# Design review of a minibinder against a Parcubacteria N-terminal domain-containing protein

The binder covered a largely nonpolar surface formed by two helices of the target, an N-terminal domain-containing protein from the Parcubacteria group, together with nearby strands and lysine-bearing loops. All structures and effects described here were computed, not measured by experiment.

Target sequence: MKQVKEVLVSPYRGSETTYEMVKEQIEARWGEECAEEFDPHTDAMPFSSWLAQGYVVKKGQKALKSVTFVEVKDENDKVVKKIRQTVNLFHKRQVEKMT

Starting binder, 86 residues: SIELELMLRELIAGVNRFINAILQYATPAEKKELLGRANALIAKFDDLLERADGGVSDEFEREFRAATKEYYQLYKDVIATAEKNQ

This is the structural model for those sequences.
């Protein structure tokens, strides 16, 4: 059974390709050491995902750009196409605990 | 800013996911309360999104922060409701 938490948060799922795309942006902004430490599962995620954990994005922060693919299925659960969508992520350095 | 509009659209999508879970898991009494809160929150985010083009005032910031707090609280309440009723 799918956990309710999985359904309520953003459907964004990273990949090897999006990992490098995001890592390059992290390196450009915060340097090589930050980029080398980057954990794609914990360190950057959509705003709604941070908010679900009790964090908000700091004022004036600029998103990291990533992509995801959304499957379109027919009534038989057969994938008929995939739609590429731009996804905005925020790095853990850009968020703070909600007060 | 452009980032704020993107955040608001993402939050609206998130509340729609809460509505789907409420419809699936909540009892009739829970639906009345939770859907009321969800619909009010969407209306608030829609209002903020409409005003985001005109710049960000102190009042806008206060309303946005209040709405994000309600988002988080509603998220937790929907989780608790679904876990109790599944």
């Amino acid at each position: 059974m799918k956990q309710v938490k999985e359904v309520l948060v953003s459907p964004y799922r990273g990949s090897e390709t999006t990992y490098e795309m995001v890592k390059e942006q992290i390196e450009a902004r915060w340097g090589e050491e930050c980029a080398e430490e980057f954990d794609p599962h914990t360190d950057a995620m959509p705003f709604s995902s941070w908010l679900a954990q009790g964090y908000v994005v700091k004022k004036g922060q600029k998103a990291l750009k990533s992509v995801t693919f959304v499957e379109v299925k027919d009534e038989n659960d057969k994938v008929v196409k995939k739609i590429r969508q731009t996804v905005n992520l925020f790095h853990k350095r850009q968020v703070e605990k909600m007060t | 800013s452009i980032e704020l509009e993107l955040m608001l659209r993402e939050l609206i999508a998130g509340v729609n996911r809460f509505i789907n879970a409420i419809l699936q898991y909540a009892t009739p009494a829970e639906k009345k309360e939770l859907l009321g809160r969800a619909n009010a929150l969407i209306a608030k985010f829609d209002d903020l999104l409409e005003r985001a083009d005109g710049g960000v005032s102190d009042e806008f910031e206060r309303e946005f922060r209040a709405a994000t707090k309600e988002y988080y609280q509603l998220y937790k309440d929907v989780i608790a409701t679904a876990e109790k009723n599944q």

One target helix presented V4, K5 and L8, and the other presented F47, S48, L51 and A52. The binder lay across both with its helices 1 and 3. Each mutant was compared with the parent sequence, meaning the best design up to that point.

1. With T68K/Y72S, the binder's predicted hold on the target loosened sharply. In the parent, binder T68 had rested against target F47 and L51, while binder Y72 had covered target L51, A52, G54 and M98. The mutant could not be placed with confidence. Adding a charge to this nonpolar patch and removing a ring from it could each have done harm.

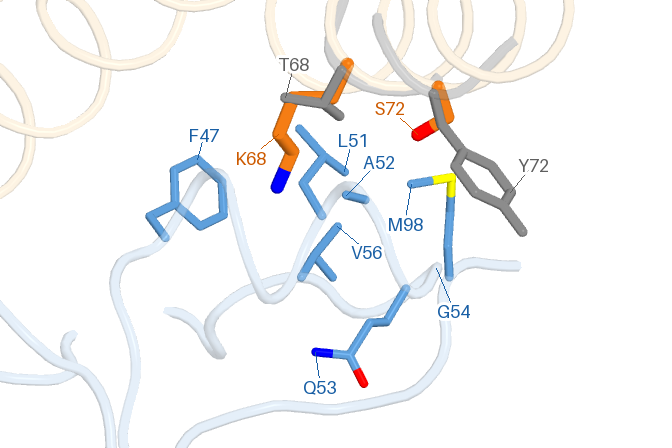
T68K/Y72S on the parent's pose near target F47, L51, A52 and M98, with old side chains in gray, new ones in orange and target residues in blue. Only one of the repeated predictions is pictured each time, with dashes for its possible hydrogen bonds; the text goes by what most predictions agree on, which may be fewer bonds.

2. With I79L in place, the binder outperformed the parent sequence in the prediction, and the substitution was carried forward. Leucine met the same target residues as isoleucine: V4, K5 and L8. Elsewhere, binder Y75 gained target V9, binder R17 stopped packing against target L8, and binder K69 lost its hydrogen bond to the backbone of target T99. Leucine's shape may have fitted better, but the contacts did not clearly explain the gain.

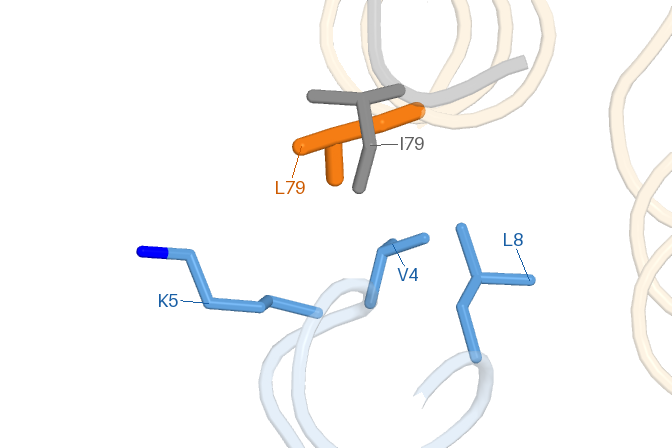
I79L beside target V4, K5 and L8.

3. In the computational screen, E10D/Y72F was predicted to strengthen binding, and both substitutions were kept. Binder D10 retained the glutamate's hydrogen bonds to the backbone of target F47 and S48 and to the S48 side chain. Binder F72 covered the same patch as the tyrosine, and binder R17 gained contact with target S10 and a hydrogen bond to target S48. The shorter acid may have capped the target helix more neatly, though the gain could not be assigned to either substitution.

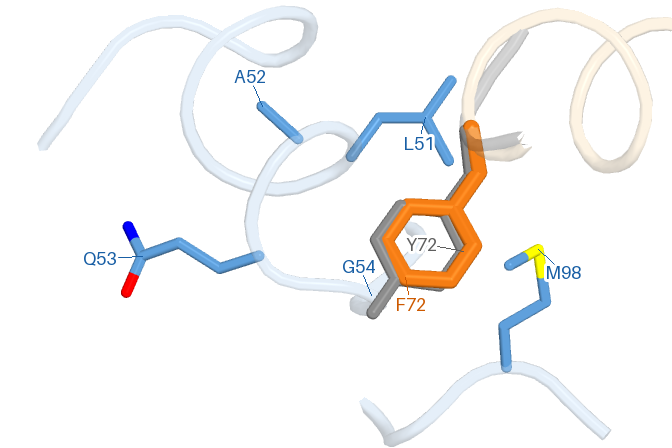
Y72F against target L51, A52, G54 and M98.

4. Checked in silico, L11Y/V78Y looked like a major downgrade. Binder L11 had sat against target F47 and S48, and binder V78 against target L8. With tyrosine at both positions, no reliable complex emerged. One or both rings were probably too bulky for the space between the helices.

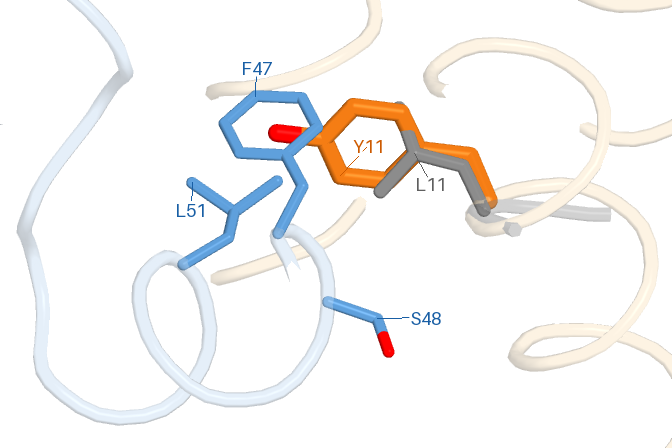
L11Y on the parent's pose, near target F47, S48 and L51.

5. Against the parent sequence, L11G/A21S was far weaker in predicted binding. Glycine removed the side chain that had met target F47 and S48, whereas binder A21 had only grazed target L8. The mutant's position on the target was uncertain. Glycine also tends to destabilize helices, which made it the likelier cause, although it was not tested alone.

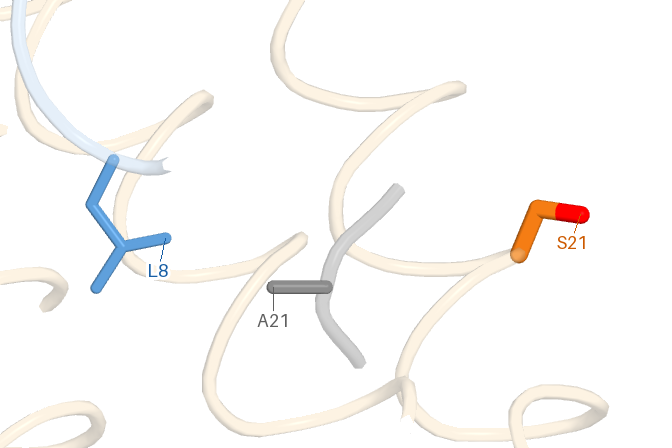
A21S on the parent's pose, near target L8.

6. With D10H/L79P, the modelled grip on the target became much looser, and no trustworthy pose was found. Histidine replaced the carboxylate that had bonded to target F47 and S48. Proline replaced the leucine that had lain against target V4, K5 and L8, and probably disrupted helix 3 as well. Either change might have been enough.

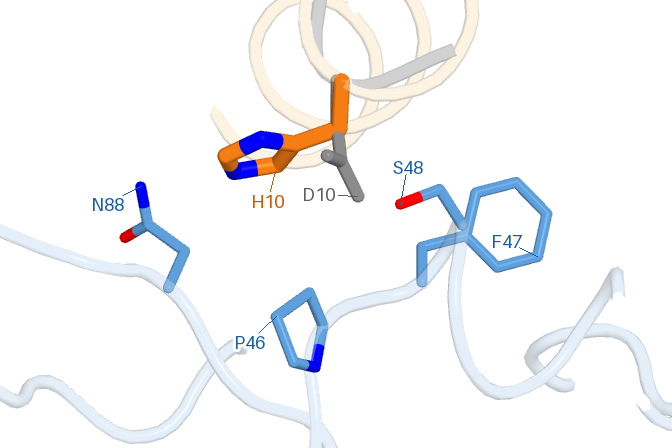
D10H on the parent's pose, near target P46, F47 and S48.

7. With E3Q/Y75D in place, the binder was predicted to fall far short of the parent sequence. Binder E3 had touched target K62 and bonded to the backbone of target A63, while binder Y75 had lain over target L8 and A52. The mutant had no dependable binding mode. Exchanging a ring for a charge beside nonpolar residues seemed the harsher change, though losing the acid near a lysine may have contributed.

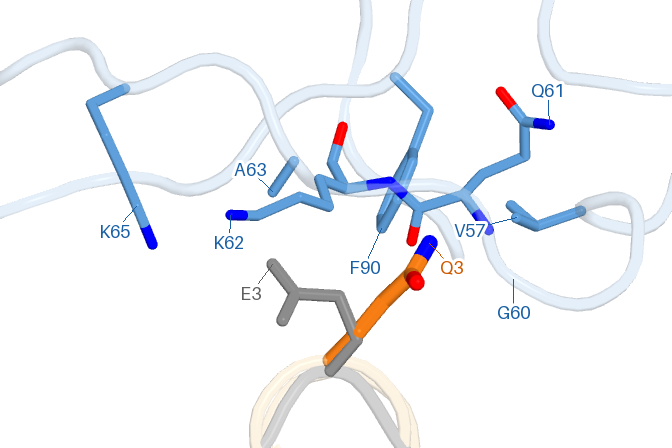
E3Q on the parent's pose, near target K62, A63 and K65.

8. The screen predicted that R17F/Y71L would greatly weaken binding. Binder R17 had stretched along target L8, V9 and S10, hydrogen bonding to the L8 backbone and to target S48. Binder Y71 had leaned on target L51. The mutant could not be positioned reliably. A phenylalanine side chain cannot make arginine's hydrogen bonds, a plausible cause, but the loss of the ring at 71 could also have mattered.

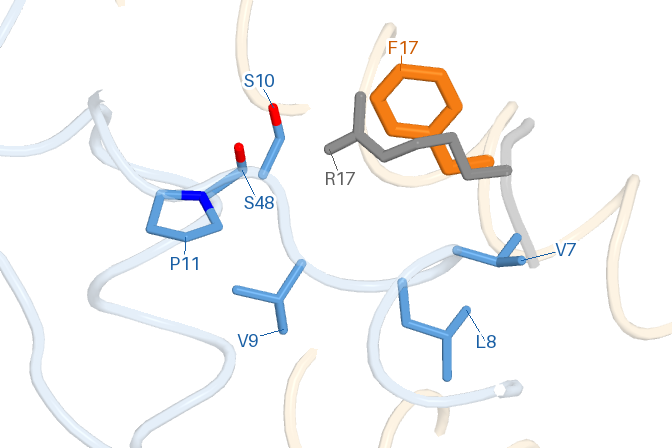
R17F near target L8, V9, S10 and S48.

9. Checked in silico, V78T looked like a wash, and valine was retained. Threonine touched target L8 just as valine had. The two side chains have nearly the same shape, and the site was apparently open enough to accept a hydroxyl.

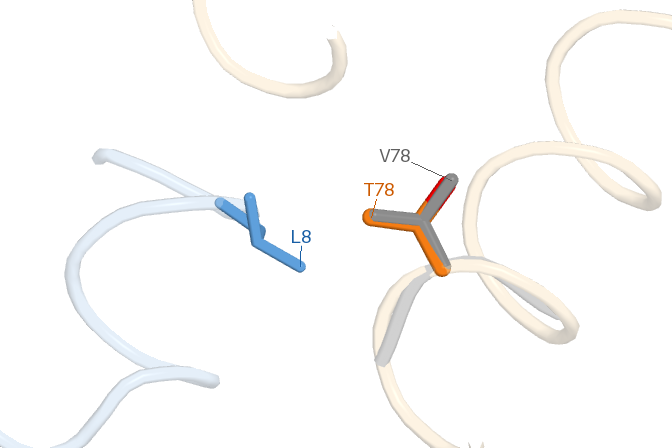
V78T beside target L8.

10. Relative to the parent sequence, R17E/F18H was computed to bind far more weakly. Binder E17 only brushed target V7 and L8, having lost the arginine's hydrogen bonds and its packing along target V9 and S10. Binder H18 still met target L8, as the phenylalanine had. The contacts pointed to position 17, although the more polar ring at 18 may have added to the cost.

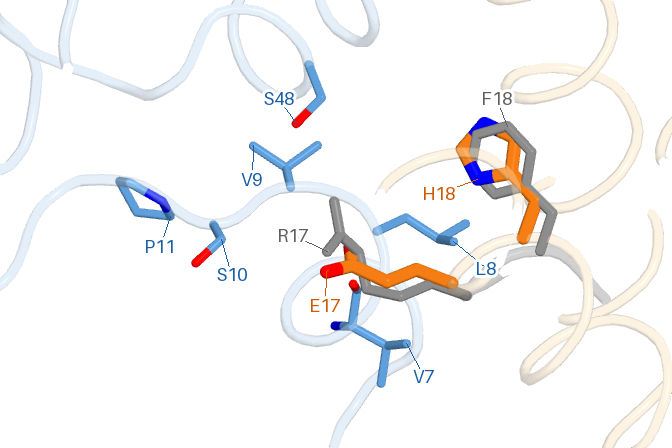
R17E/F18H near target V7, L8, S10 and S48.

11. With D10T/L11K, the predicted hold slackened greatly, leaving no well-defined complex. Both original residues had engaged target F47 and S48, the aspartate mainly through hydrogen bonds and the leucine through packing. Threonine probably could not stand in for the carboxylate, and lysine would have brought a charge into a tight, mostly nonpolar space.

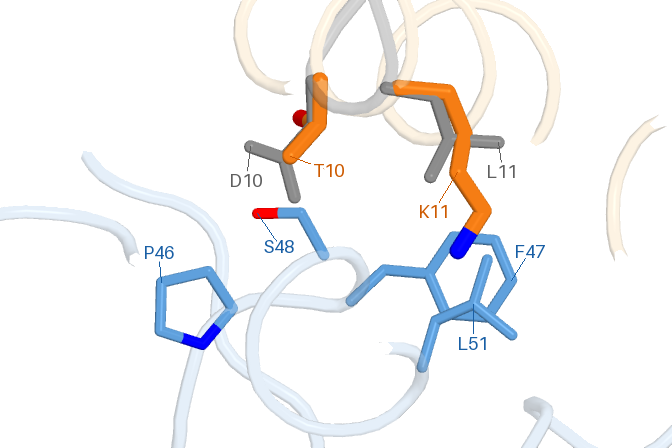
D10T/L11K on the parent's pose, near target F47, S48 and L51.

12. With R17N in place, the binder underperformed the parent sequence in the model. Asparagine kept contact with target L8 but lost target V9 and S10, along with the hydrogen bonds to the L8 backbone and target S48. This mutant isolated position 17, and it suggested that arginine's reach was what let it bridge the two target helices.

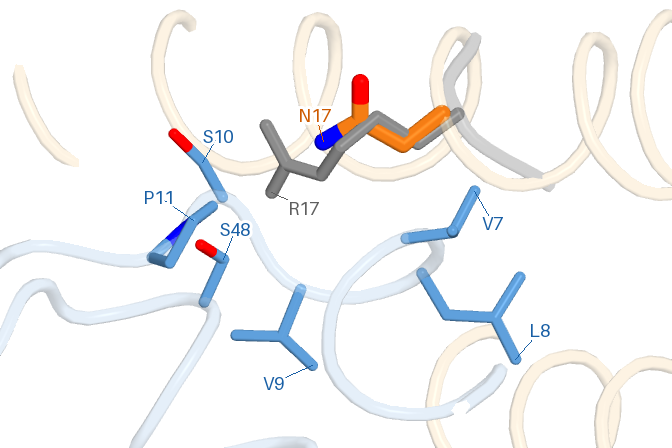
R17N near target L8, V9, S10 and S48.

13. In the screen, V78I was predicted to leave binding about the same, and it was not adopted. Isoleucine stayed on target L8, and binder A21 also came to rest against that residue. Taken with V78T, this suggested that position 78 tolerated modest changes in size or polarity without rewarding them.

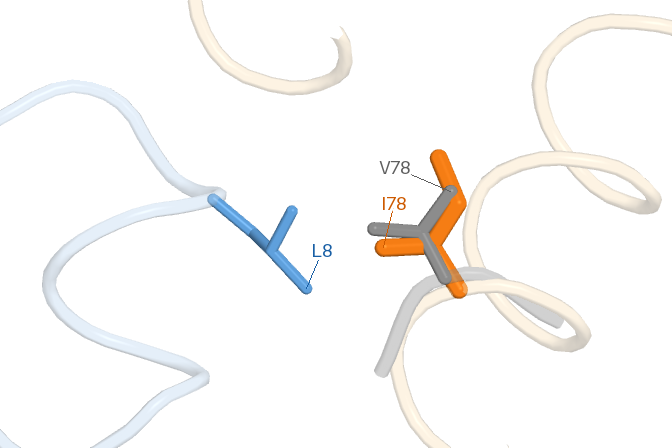
V78I beside target L8.

14. On computational testing, L4Y/L11A looked like an upgrade, and it became the parent sequence. Binder L4 had made no steady contact, and Y4 only skimmed target K59. Binder A11 kept the leucine's contact with target F47 but not with S48. Along helix 3, binder R65 and T68 gained target V56 and binder F72 gained target Q53, while binder K69 lost target M98. A smaller residue at 11 may have let the binder settle differently, but neither substitution was tested alone.

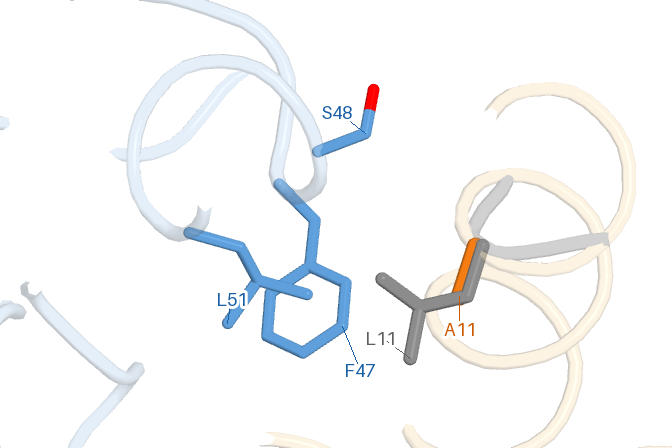
L11A facing target F47, S48 and L51.

15. Compared with the new parent sequence, D58E was predicted to bind much more weakly. Binder D58 had formed a salt bridge with target K59, and the mutant yielded no credible pose. Glutamate kept the charge, so the aspartate's length or its effect on the local fold may have mattered. The contacts alone did not account for so large a loss.

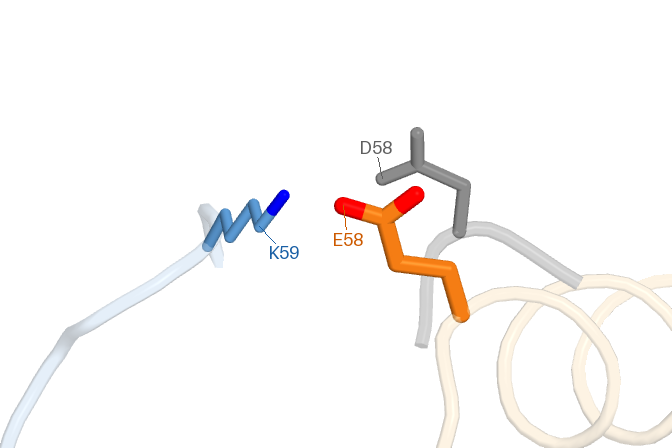
D58E on the parent's pose, near target K59.

16. With L6Y/Q86V, the computed hold was essentially unchanged, and the parent sequence stood. Binder L6 had touched target N88, whereas Y6 also reached target A63 and K65 and hydrogen bonded to the lysine. At the binder's C terminus, a glancing contact moved from target V4 to M1. The added contacts at the rim brought no evident net benefit.

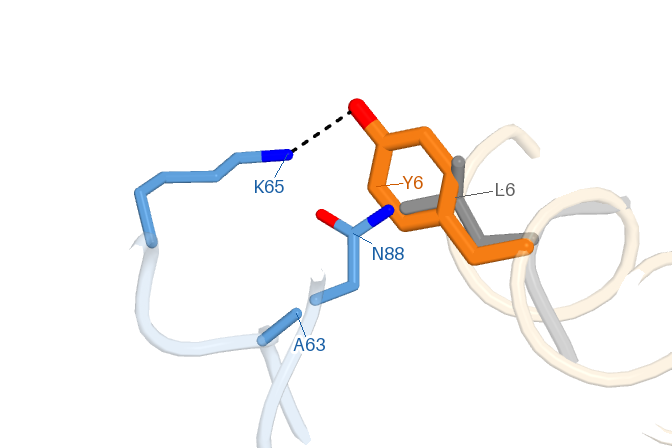
L6Y beside target A63, K65 and N88.

17. With E83D in place, the binder roughly matched the parent sequence in predicted binding, and glutamate was retained. Binder E83 had no consistent partner on the target, and D83 came only just within reach of target V4. The position was probably too peripheral for so mild a change to register.

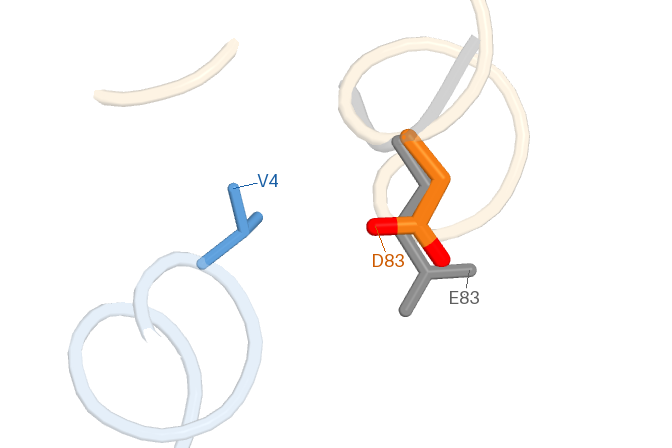
E83D near target V4.

18. L6N/D10F was predicted in the screen to weaken binding severely. Binder F10 lay against target P46 and V87 but lacked the aspartate's hydrogen bonds to target F47 and S48. Binder N6 only grazed target K65 and N88, where leucine had packed against N88. Binder A11 also lost target F47, and binder R17 lost target V9 and S10. Removing the polar anchor at 10 may thus have unsettled helix 1, with the share of L6N unknown.

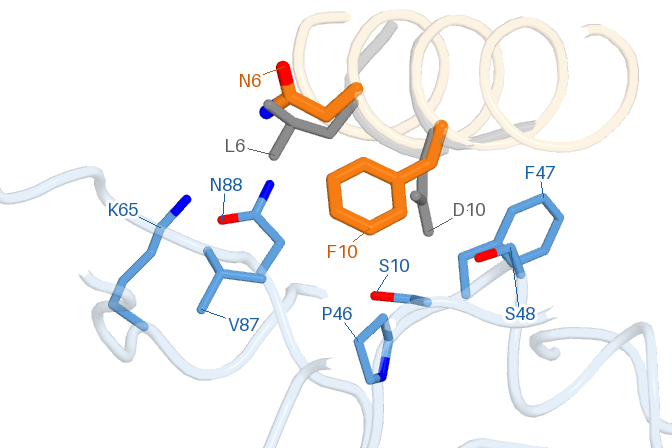
L6N/D10F near target P46, F47, S48, V87 and N88.

19. Checked in silico, F18S/Y71M looked like a downgrade and was not kept. Binder S18 scarcely reached target L8, which the phenylalanine had covered, while binder M71 preserved the tyrosine's contact with target L51. Binder K69 gained target M98 and binder Y75 traded target V9 for L51, but binder R65 and T68 both lost target V56. Poorer burial of target L8 was a reasonable explanation, though the change at 71 could not be excluded.

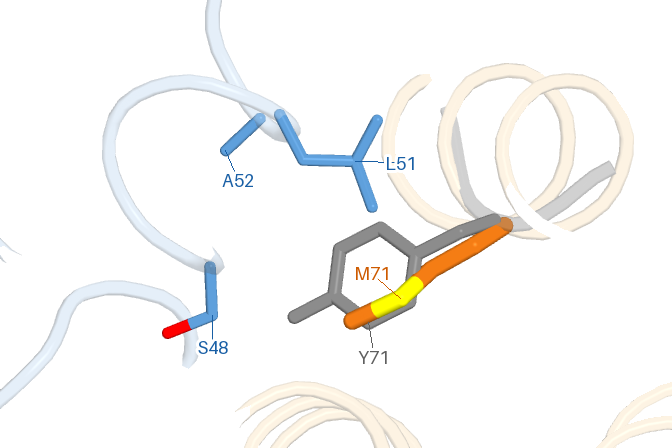
Y71M near target S48, L51 and A52.

The best design was mutant 14, which carried L4Y/E10D/L11A/Y72F/I79L relative to the start. It ranked far above the starting binder in predicted binding, and its interface was modelled with confidence.

Final sequence: SIEYELMLRDAIAGVNRFINAILQYATPAEKKELLGRANALIAKFDDLLERADGGVSDEFEREFRAATKEYFQLYKDVLATAEKNQ

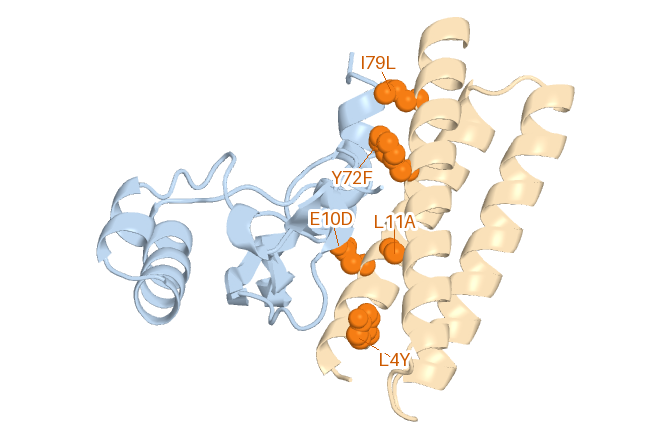
The final complex, with the target in pale blue, the binder in pale orange and side chains that differ from the start as orange spheres.

On binder helix 1, the predictions favored two polar anchors. One was an acid at 10, aspartate in the best design, bonded to target F47 and S48. The other was arginine at 17, spanning from the backbone of target L8 to S48. Between them, position 11 did best as a small, nonpolar alanine, introduced together with Y4. On helix 3, they favored aspartate over glutamate at 58, opposite target K59.

The rest of the favored interface was mostly nonpolar. Binder M7 and F64, never varied, covered target F47. Binder T68 and Y71 covered target L51, and a ring at 72, with no apparent need for a hydroxyl, lay over target A52 and M98. Binder F18, Y75, V78 and L79 surrounded target L8, with leucine preferred to isoleucine at 79. Mild changes at binder 78 and 83 made little difference.

The predictions argued most directly against shortening binder R17 or lengthening binder D58. On the weaker evidence of paired substitutions, they also disfavored removing the acid at 10, placing tyrosine at 11 or 78, putting charges at 11, 68 or 75, reducing the rings at 18 or 72 to serine, and introducing glycine or proline into the binder's contact helices.